Changes to a minibinder against a cytidylate kinase-like protein

The target was a cytidylate kinase-like family protein from Clostridia.

Target sequence: MKDRIIICVSREYGSGGGLVGKKLAEQLGIKYYDKKLIEKTARDHDLPEEYVAEMDEKPIGWFSAGIQSPYRSDYHDALFYVMNDRVFYLQAETIKSIAAEGSCVIIGRVAEEVLKEDPDMVSVFIHAEKEDRINRVMGNEGFTYKEAERMVRKMDKNRANYHNFYSDRKWGRCESYDFSISTSRFGIDGAVKGIVKLLE

Starting binder: DVFTDEERERQKAIAQARINVVKKNASNPTIAEVLRLYQQAVAYAESKDDSGFKKARRAVPKLFFEKGAEGEFDALVAALRAAD

Structure prediction before any mutation:
């Protein structure tokens, strides 16, 4: 395996991609960034953590959906766009900083676009059958089937829109990543083993 | 992703609102470049070039960050809040 490796993990909601990334980092003895990316971005830029978390991976068009005022001005929308872009870019700079420190696993946030010029970066997409993803979300969140199904659709749409706004590559397409693997087929541990084997 | 005509018009209007705010400080070199980028984004929206629009729009936060112009960024946010 290379002396330095940066593994960018993108994933369908409920696929277990975060857990694959976490186990991969543990097995390789390297750093893992998912929630810590939000904390580090906030700390590095002297921002409230909740501010970064609120804008984290939000689609550009999403900010309008939660606001139902007939008197909303174009200046209000312009403000949300500026704030959304700020969080994306500050996270991108944090991603570059943590990758420069050494080997790591980074979950989502279009990190494979941010680090696309890094020769040590490998991009991975974790997917699973829709029913398996719904069941995982039900177990993890305590949702009913209907709530979990809605959340799976919503979160995948949000991830795709966020990714596709900041990258010319298409979220979830096989050609957008170096490696894609199904956790429905191979399980969490099987996906980890497959990725490790490719890196040998 | 291609914008619908409605979404494109909304994105153009948002960019124009930013232009209106930014023009007031165009003597600042960083703000002048930001103005140019927003004007370029409007032009791309008018020609229905969604890829060009996204690239021009992405360049704005990058410019603020690379030039260390967070004070100018905060002033833009404050001006947009005041105009809202």
């Amino acid at each position: 395996m290379k002396d330095r490796i940066i593994i960018c993990v993108s994933r369908e909601y409920g696929s277990g991609g975060g857990l694959v990334g976490k186990k991969l980092a543990e097995q390789l003895g390297i750093k893992y960034y998912d929630k810590k990316l939000i904390e580090k971005t906030a700390r590095d830029h002297d921002l409230p953590e909740e501010y970064v978390a609120e804008m984290d991976e939000k689609p550009i068009g999403w900010f309008s959906a939660g606001i139902q005022s007939p008197y909303r001005s174009d200046y209000h929308d312009a403000l949300f766009y500026v704030m959304n872009d700020r969080v994306f870019y500050l996270q991108a700079e944090t991603i570059k900083s943590i990758a420069a420190e050494g080997s790591c696993v980074i979950i989502g946030r279009v990190a494979e676009e941010v680090l696309k010029e890094d020769p040590d970066m490998v991009s991975v997409f974790i997917h699973a059958e829709k029913e398996d993803r719904i069941n995982r979300v039900m177990g993890n969140e305590g949702f009913t089937y209907k709530e979990a199904e809605r959340m799976v659709r919503k979160m995948d749409k949000n991830r795709a829109n966020y990714h596709n706004f900041y990258s010319d590559r298409k979220w979830g397409r096989c050609e957008s990543y170096d490696f894609s693997i199904s956790t429905s087929r191979f399980g969490i541990d099987g996906a980890v083993k497959g990725i490790v084997k490719l890196l040998e | 992703d291609v914008f619908t005509d409605e979404e494109r018009e909304r994105q153009k209007a948002i960019a124009q609102a930013r232009i209106n705010v930014v023009k007031k400080n165009a003597s600042n070199p960083t703000i002048a470049e930001v103005l140019r980028l927003y004007q370029q984004a409007v032009a791309y929206a008018e020609s229905k070039d969604d890829s060009g629009f996204k690239k021009a729009r992405r360049a704005v936060p990058k410019l603020f960050f690379e030039k260390g112009a967070e004070g100018e960024f905060d002033a833009l946010v404050a001006a947009l809040r005041a105009a809202d």

All structures and outcomes here come from computed predictions, with no affinity measured.

Trial 1 made the change R58->H in the binder's helix 3, and computed binding stayed about level. The arginine had hydrogen-bonded to the backbone of target F165, rested against Y166 and formed a salt bridge with D168. Histidine lost the salt bridge but kept the other interactions, adding packing on target F165 and a hydrogen bond to Y89. The exchange apparently balanced out, and the starting design remained the incumbent, the best so far.

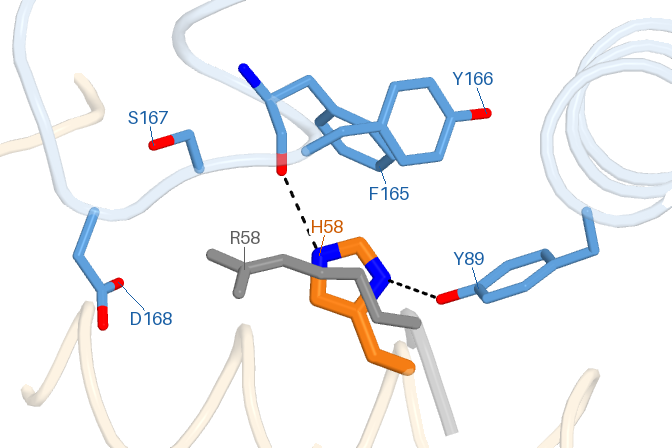
R58->H near target Y89, F165, Y166 and D168, with the old side chain gray, the new one orange and target residues blue. These views use one predicted model apiece and draw its polar contacts as dashes; some don't hold up in repeat predictions, and the text doesn't count them.

Trial 2, E66->I in helix 3, was predicted to bind more weakly. The glutamate had only grazed target Y89, and the variant could not be placed with confidence. So slight a contact did not explain the loss, though a greasy side chain may have been ill suited to the interface's edge.

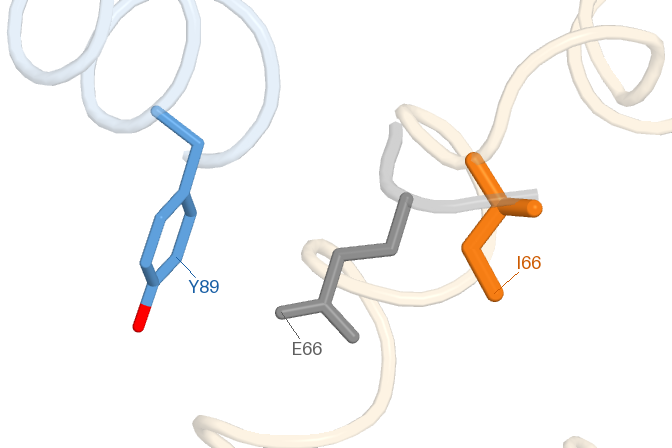
E66->I beside target Y89.

In trial 3, R81->E in helix 4 was predicted to be tolerated, with no gain to carry forward. Glutamate lay against target L79 as arginine had, although binder V77 lost its contact with that leucine. The sign of the charge seemed to matter little here.

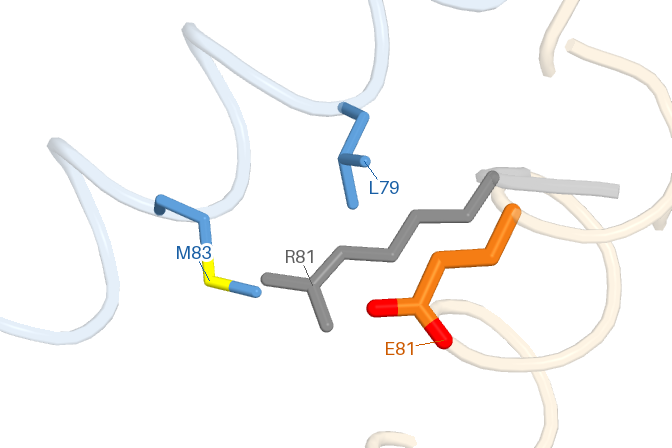
R81->E with target L79 and M83.

Trial 4 tried A83->K near the end of helix 4, and computed binding went up. Both residues packed against target Y75, and lysine's longer chain may have covered the ring better. Elsewhere, binder R18 lost its interactions with target A78 and V82, and binder K54 left target F165, so the contacts gave no clear account of the gain. This design became the incumbent.

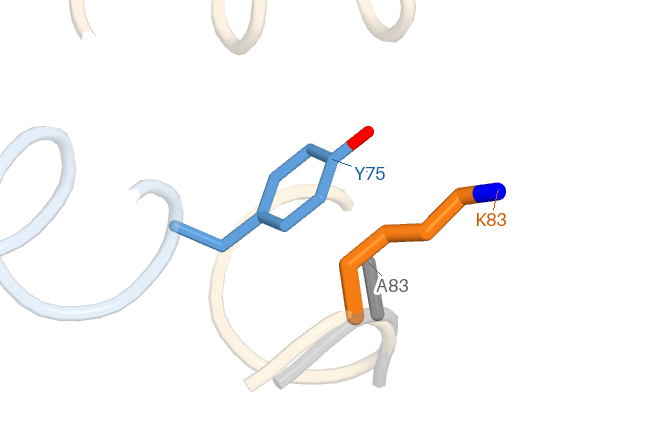
A83->K beside target Y75.

Trial 5, R10->E in helix 1, was expected to give a much weaker binder. The arginine had formed a salt bridge with target D77, and the variant had no reliable bound arrangement. Reversing the charge probably turned an attraction into repulsion between carboxylates.

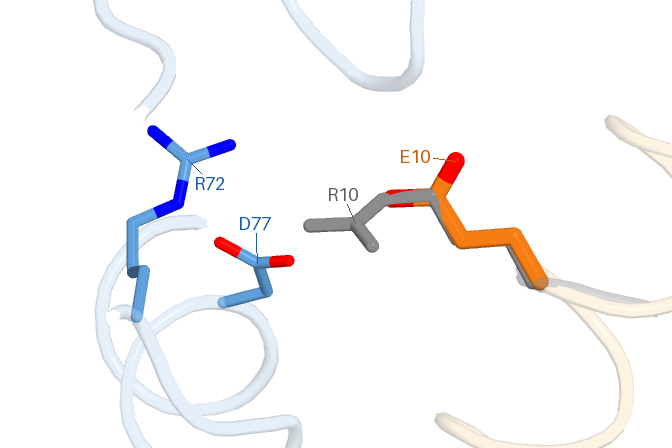
R10->E near target R72 and D77, with the variant laid onto the earlier design's pose.

For D84->Y at the binder's C-terminus, in trial 6, the predicted effect was negative. The aspartate had hydrogen-bonded to target S73 and H76 while nestling against Y75 and H76. With tyrosine the placement became uncertain, perhaps because a bulky ring could not reproduce the bonds of a compact carboxylate.

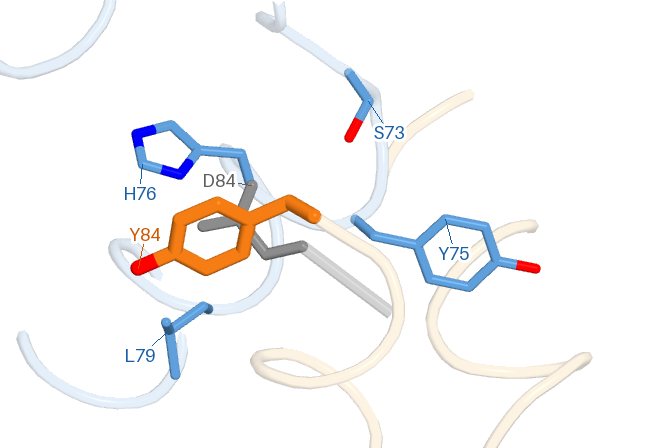
D84->Y among target S73, Y75, H76 and L79.

Trial 7 introduced R81->V, which was predicted to be severely damaging. The arginine had leaned on target L79, while the valine variant yielded no trustworthy complex. Since glutamate had been tolerated, the positive charge was an unlikely explanation. The position might instead have needed a polar side chain, or one better suited to a helix.

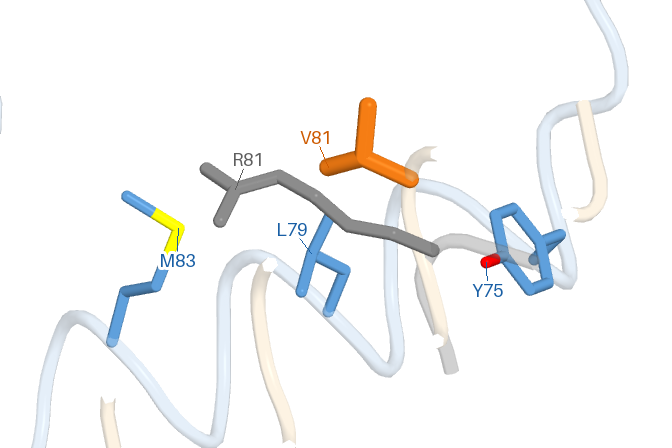
R81->V near target Y75, L79 and M83.

With V77->I in trial 8, computed binding was essentially unchanged. Valine in helix 4 had touched target L79, and isoleucine reached V82 as well. This hydrophobic patch accepted the extra carbon without evident benefit, and the incumbent kept valine.

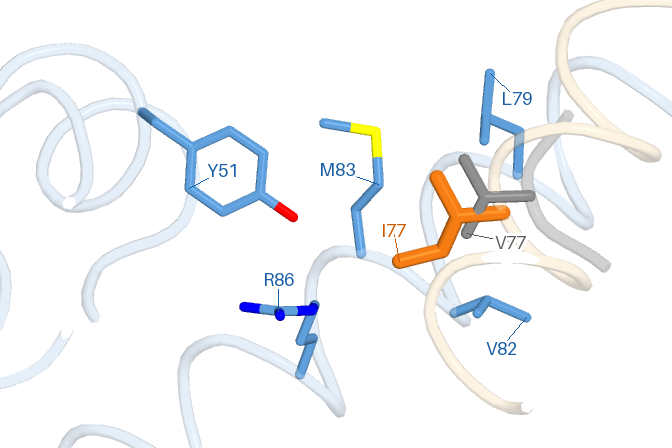
V77->I facing target L79, V82, M83 and R86.

Trial 9, R81->M, was predicted to bind far more weakly, and its docking was uncertain. Methionine is long, favors helices and could in principle have replaced arginine's packing on target L79. Taken with the valine and glutamate results, this suggested a preference for a charged, water-friendly side chain, which the leucine contact alone did not explain.

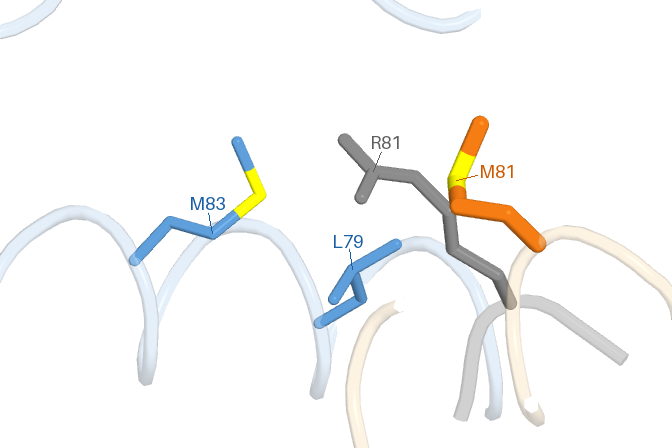
R81->M with target L79 and M83.

In trial 10, R10->P sent computed binding sharply down. Proline could not make arginine's salt bridge with target D77, and no dependable binding mode emerged. Like glutamate, it removed the positive charge, and it may also have distorted helix 1.

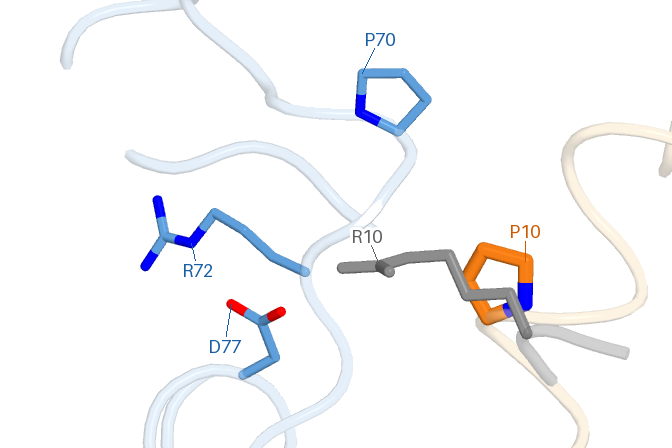
R10->P near target P70, R72 and D77.

Trial 11 tested P61->K in helix 3, with a strongly negative predicted effect. The proline had sat against target D85 and Y89, whereas the lysine variant could not be confidently positioned. Although lysine might have paired with the aspartate, the site seemed to favor proline's compact ring or the local helix shape it imposed.

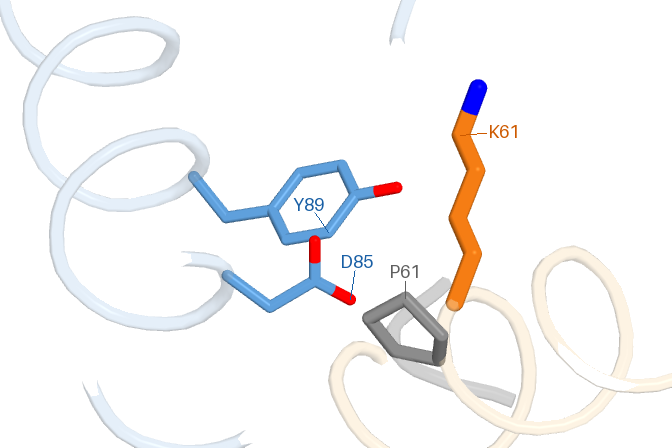
P61->K beside target D85 and Y89.

R57->G, the change in trial 12, was expected to make a far weaker binder. From helix 3, the arginine had formed a salt bridge with target D85 and lain against F165. Glycine could do neither and may have loosened the helix too. The modelled complex was unreliable.

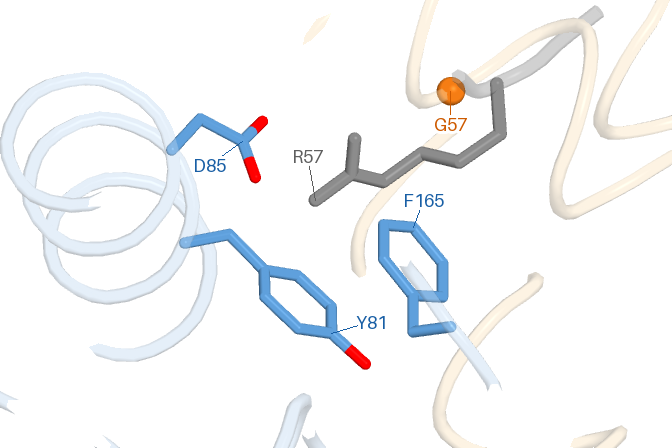
R57->G near target Y81, D85 and F165.

Trial 13, R58->M, was predicted to bind much more tightly. Methionine gave up arginine's hydrogen bond to the target F165 backbone and its salt bridge with D168, packing instead against target D85, F88 and Y166. Binder F3 and Q11 gained contact with target F165, and binder R10 gained a salt bridge with target D74, while binder F65 lost touch with target R86. A flexible, nonpolar chain probably fitted among the aromatic rings better than arginine or histidine had. The new incumbent carried K83 and M58.

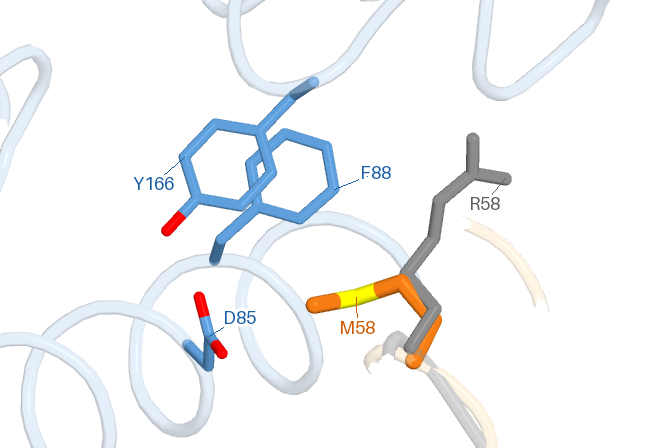
R58->M with target D85, F88 and Y166, the old binder laid onto the new pose.

In trial 14, R10->V was predicted to be highly damaging. The arginine by then bridged to both target D74 and D77, and the valine variant found no convincing placement. Glutamate, proline and valine had all fared badly here, pointing to a need for positive charge facing these aspartates.

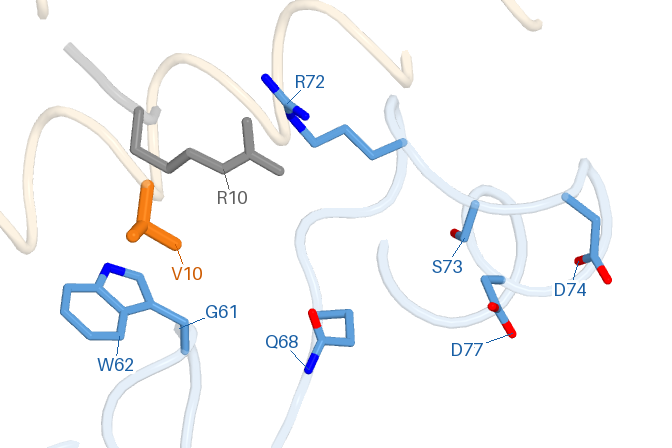
R10->V near target R72, S73, D74 and D77.

Trial 15 made the change K62->I in helix 3, and computed binding went down steeply. Isoleucine still touched target Y89, as lysine had, so the local contact did not explain the drop. Farther away, binder F3 and Q11 lost target F165, and binder K54 lost a salt bridge with target D168, although binder R57 gained a hydrogen bond to the F165 backbone. The branched side chain may have shifted how the binder sat.

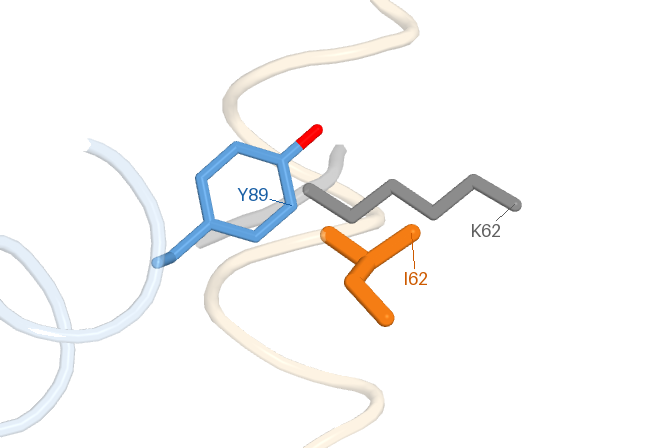
K62->I beside target Y89.

R18->Q in helix 1, tested in trial 16, was predicted to be advantageous. In the incumbent, the arginine had only rested on target V82. Glutamine kept that contact, packed against target A78 and hydrogen-bonded to its backbone, while binder R57 gained contact with target Y81. A shorter, neutral amide plausibly suited this largely nonpolar surface while still satisfying a backbone group. Q18 joined K83 and M58 in the incumbent.

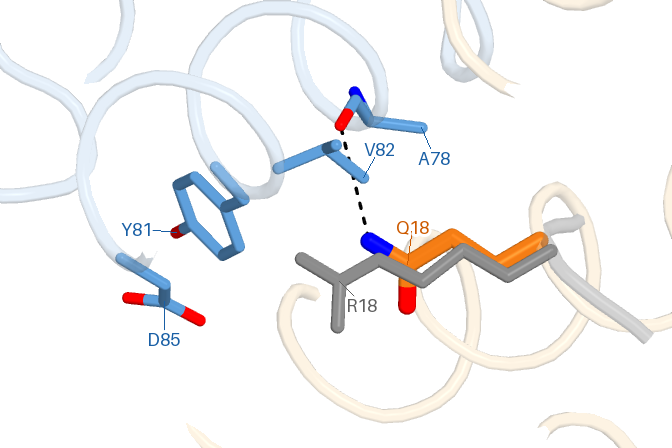
R18->Q with target A78, Y81, V82 and D85.

Trial 17, F65->H in helix 3, was expected to bind about as tightly as the incumbent. Phenylalanine had contacted target H45, Y89, L90 and E93, and histidine retained only Y89 and L90. A ring against these residues appeared sufficient, but with no gain, F65 stayed.

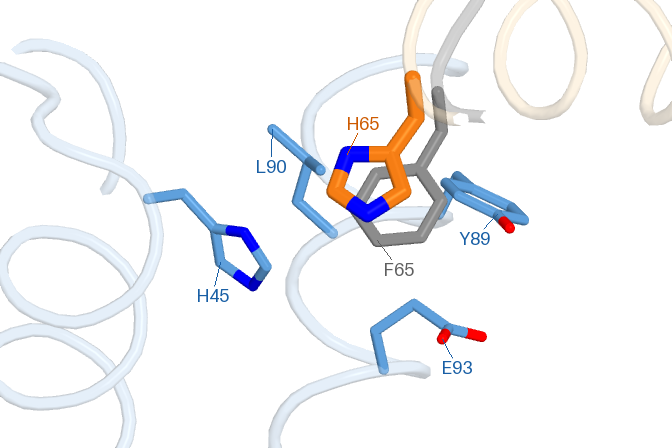
F65->H among target H45, Y89, L90 and E93.

For K24->E in helix 1, in trial 18, the predicted effect was neutral. Neither side chain made a lasting contact with the target, which probably explained why the charge reversal mattered so little. The incumbent kept lysine.

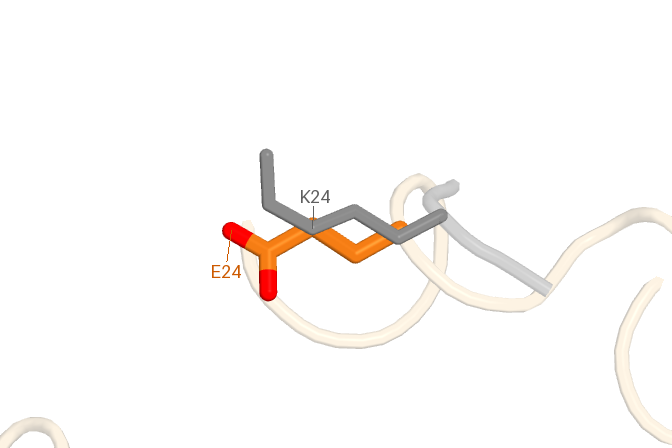
K24->E, with no target residue close enough to be drawn.

The best design overall was that of trial 16, carrying R18->Q/R58->M/A83->K. It had a confidently modelled interface and was predicted to bind much more tightly than the starting design.

Final binder: DVFTDEERERQKAIAQAQINVVKKNASNPTIAEVLRLYQQAVAYAESKDDSGFKKARMAVPKLFFEKGAEGEFDALVAALRAKD

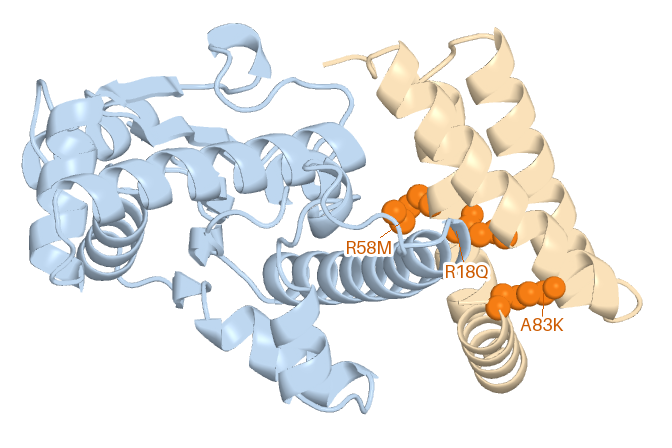
The final complex, with the target pale blue, the binder pale orange and side chains that differ from the start as orange spheres.

The predictions favored a binder that paired with this target's aspartates and covered its aromatic and aliphatic side chains. Arginine was preferred at binder position 10, facing target D74 and D77, and at 57, facing target D85 and F165. Around target F88, Y89, L90 and Y166, the favored binder residues were a flexible, nonpolar methionine at 58, a compact proline at 61, lysine at 62 and a ring at 65.

Along target A78, L79 and V82, the predictions favored a neutral amide at binder position 18, valine or isoleucine at 77, and a charged residue of either sign at 81. Near target Y75 and H76, they favored lysine at binder position 83 and a hydrogen-bonding aspartate at 84. They argued against removing R10 or R57, putting lysine at 61 or tyrosine at 84, and adding hydrophobic side chains at 62, 66 or 81.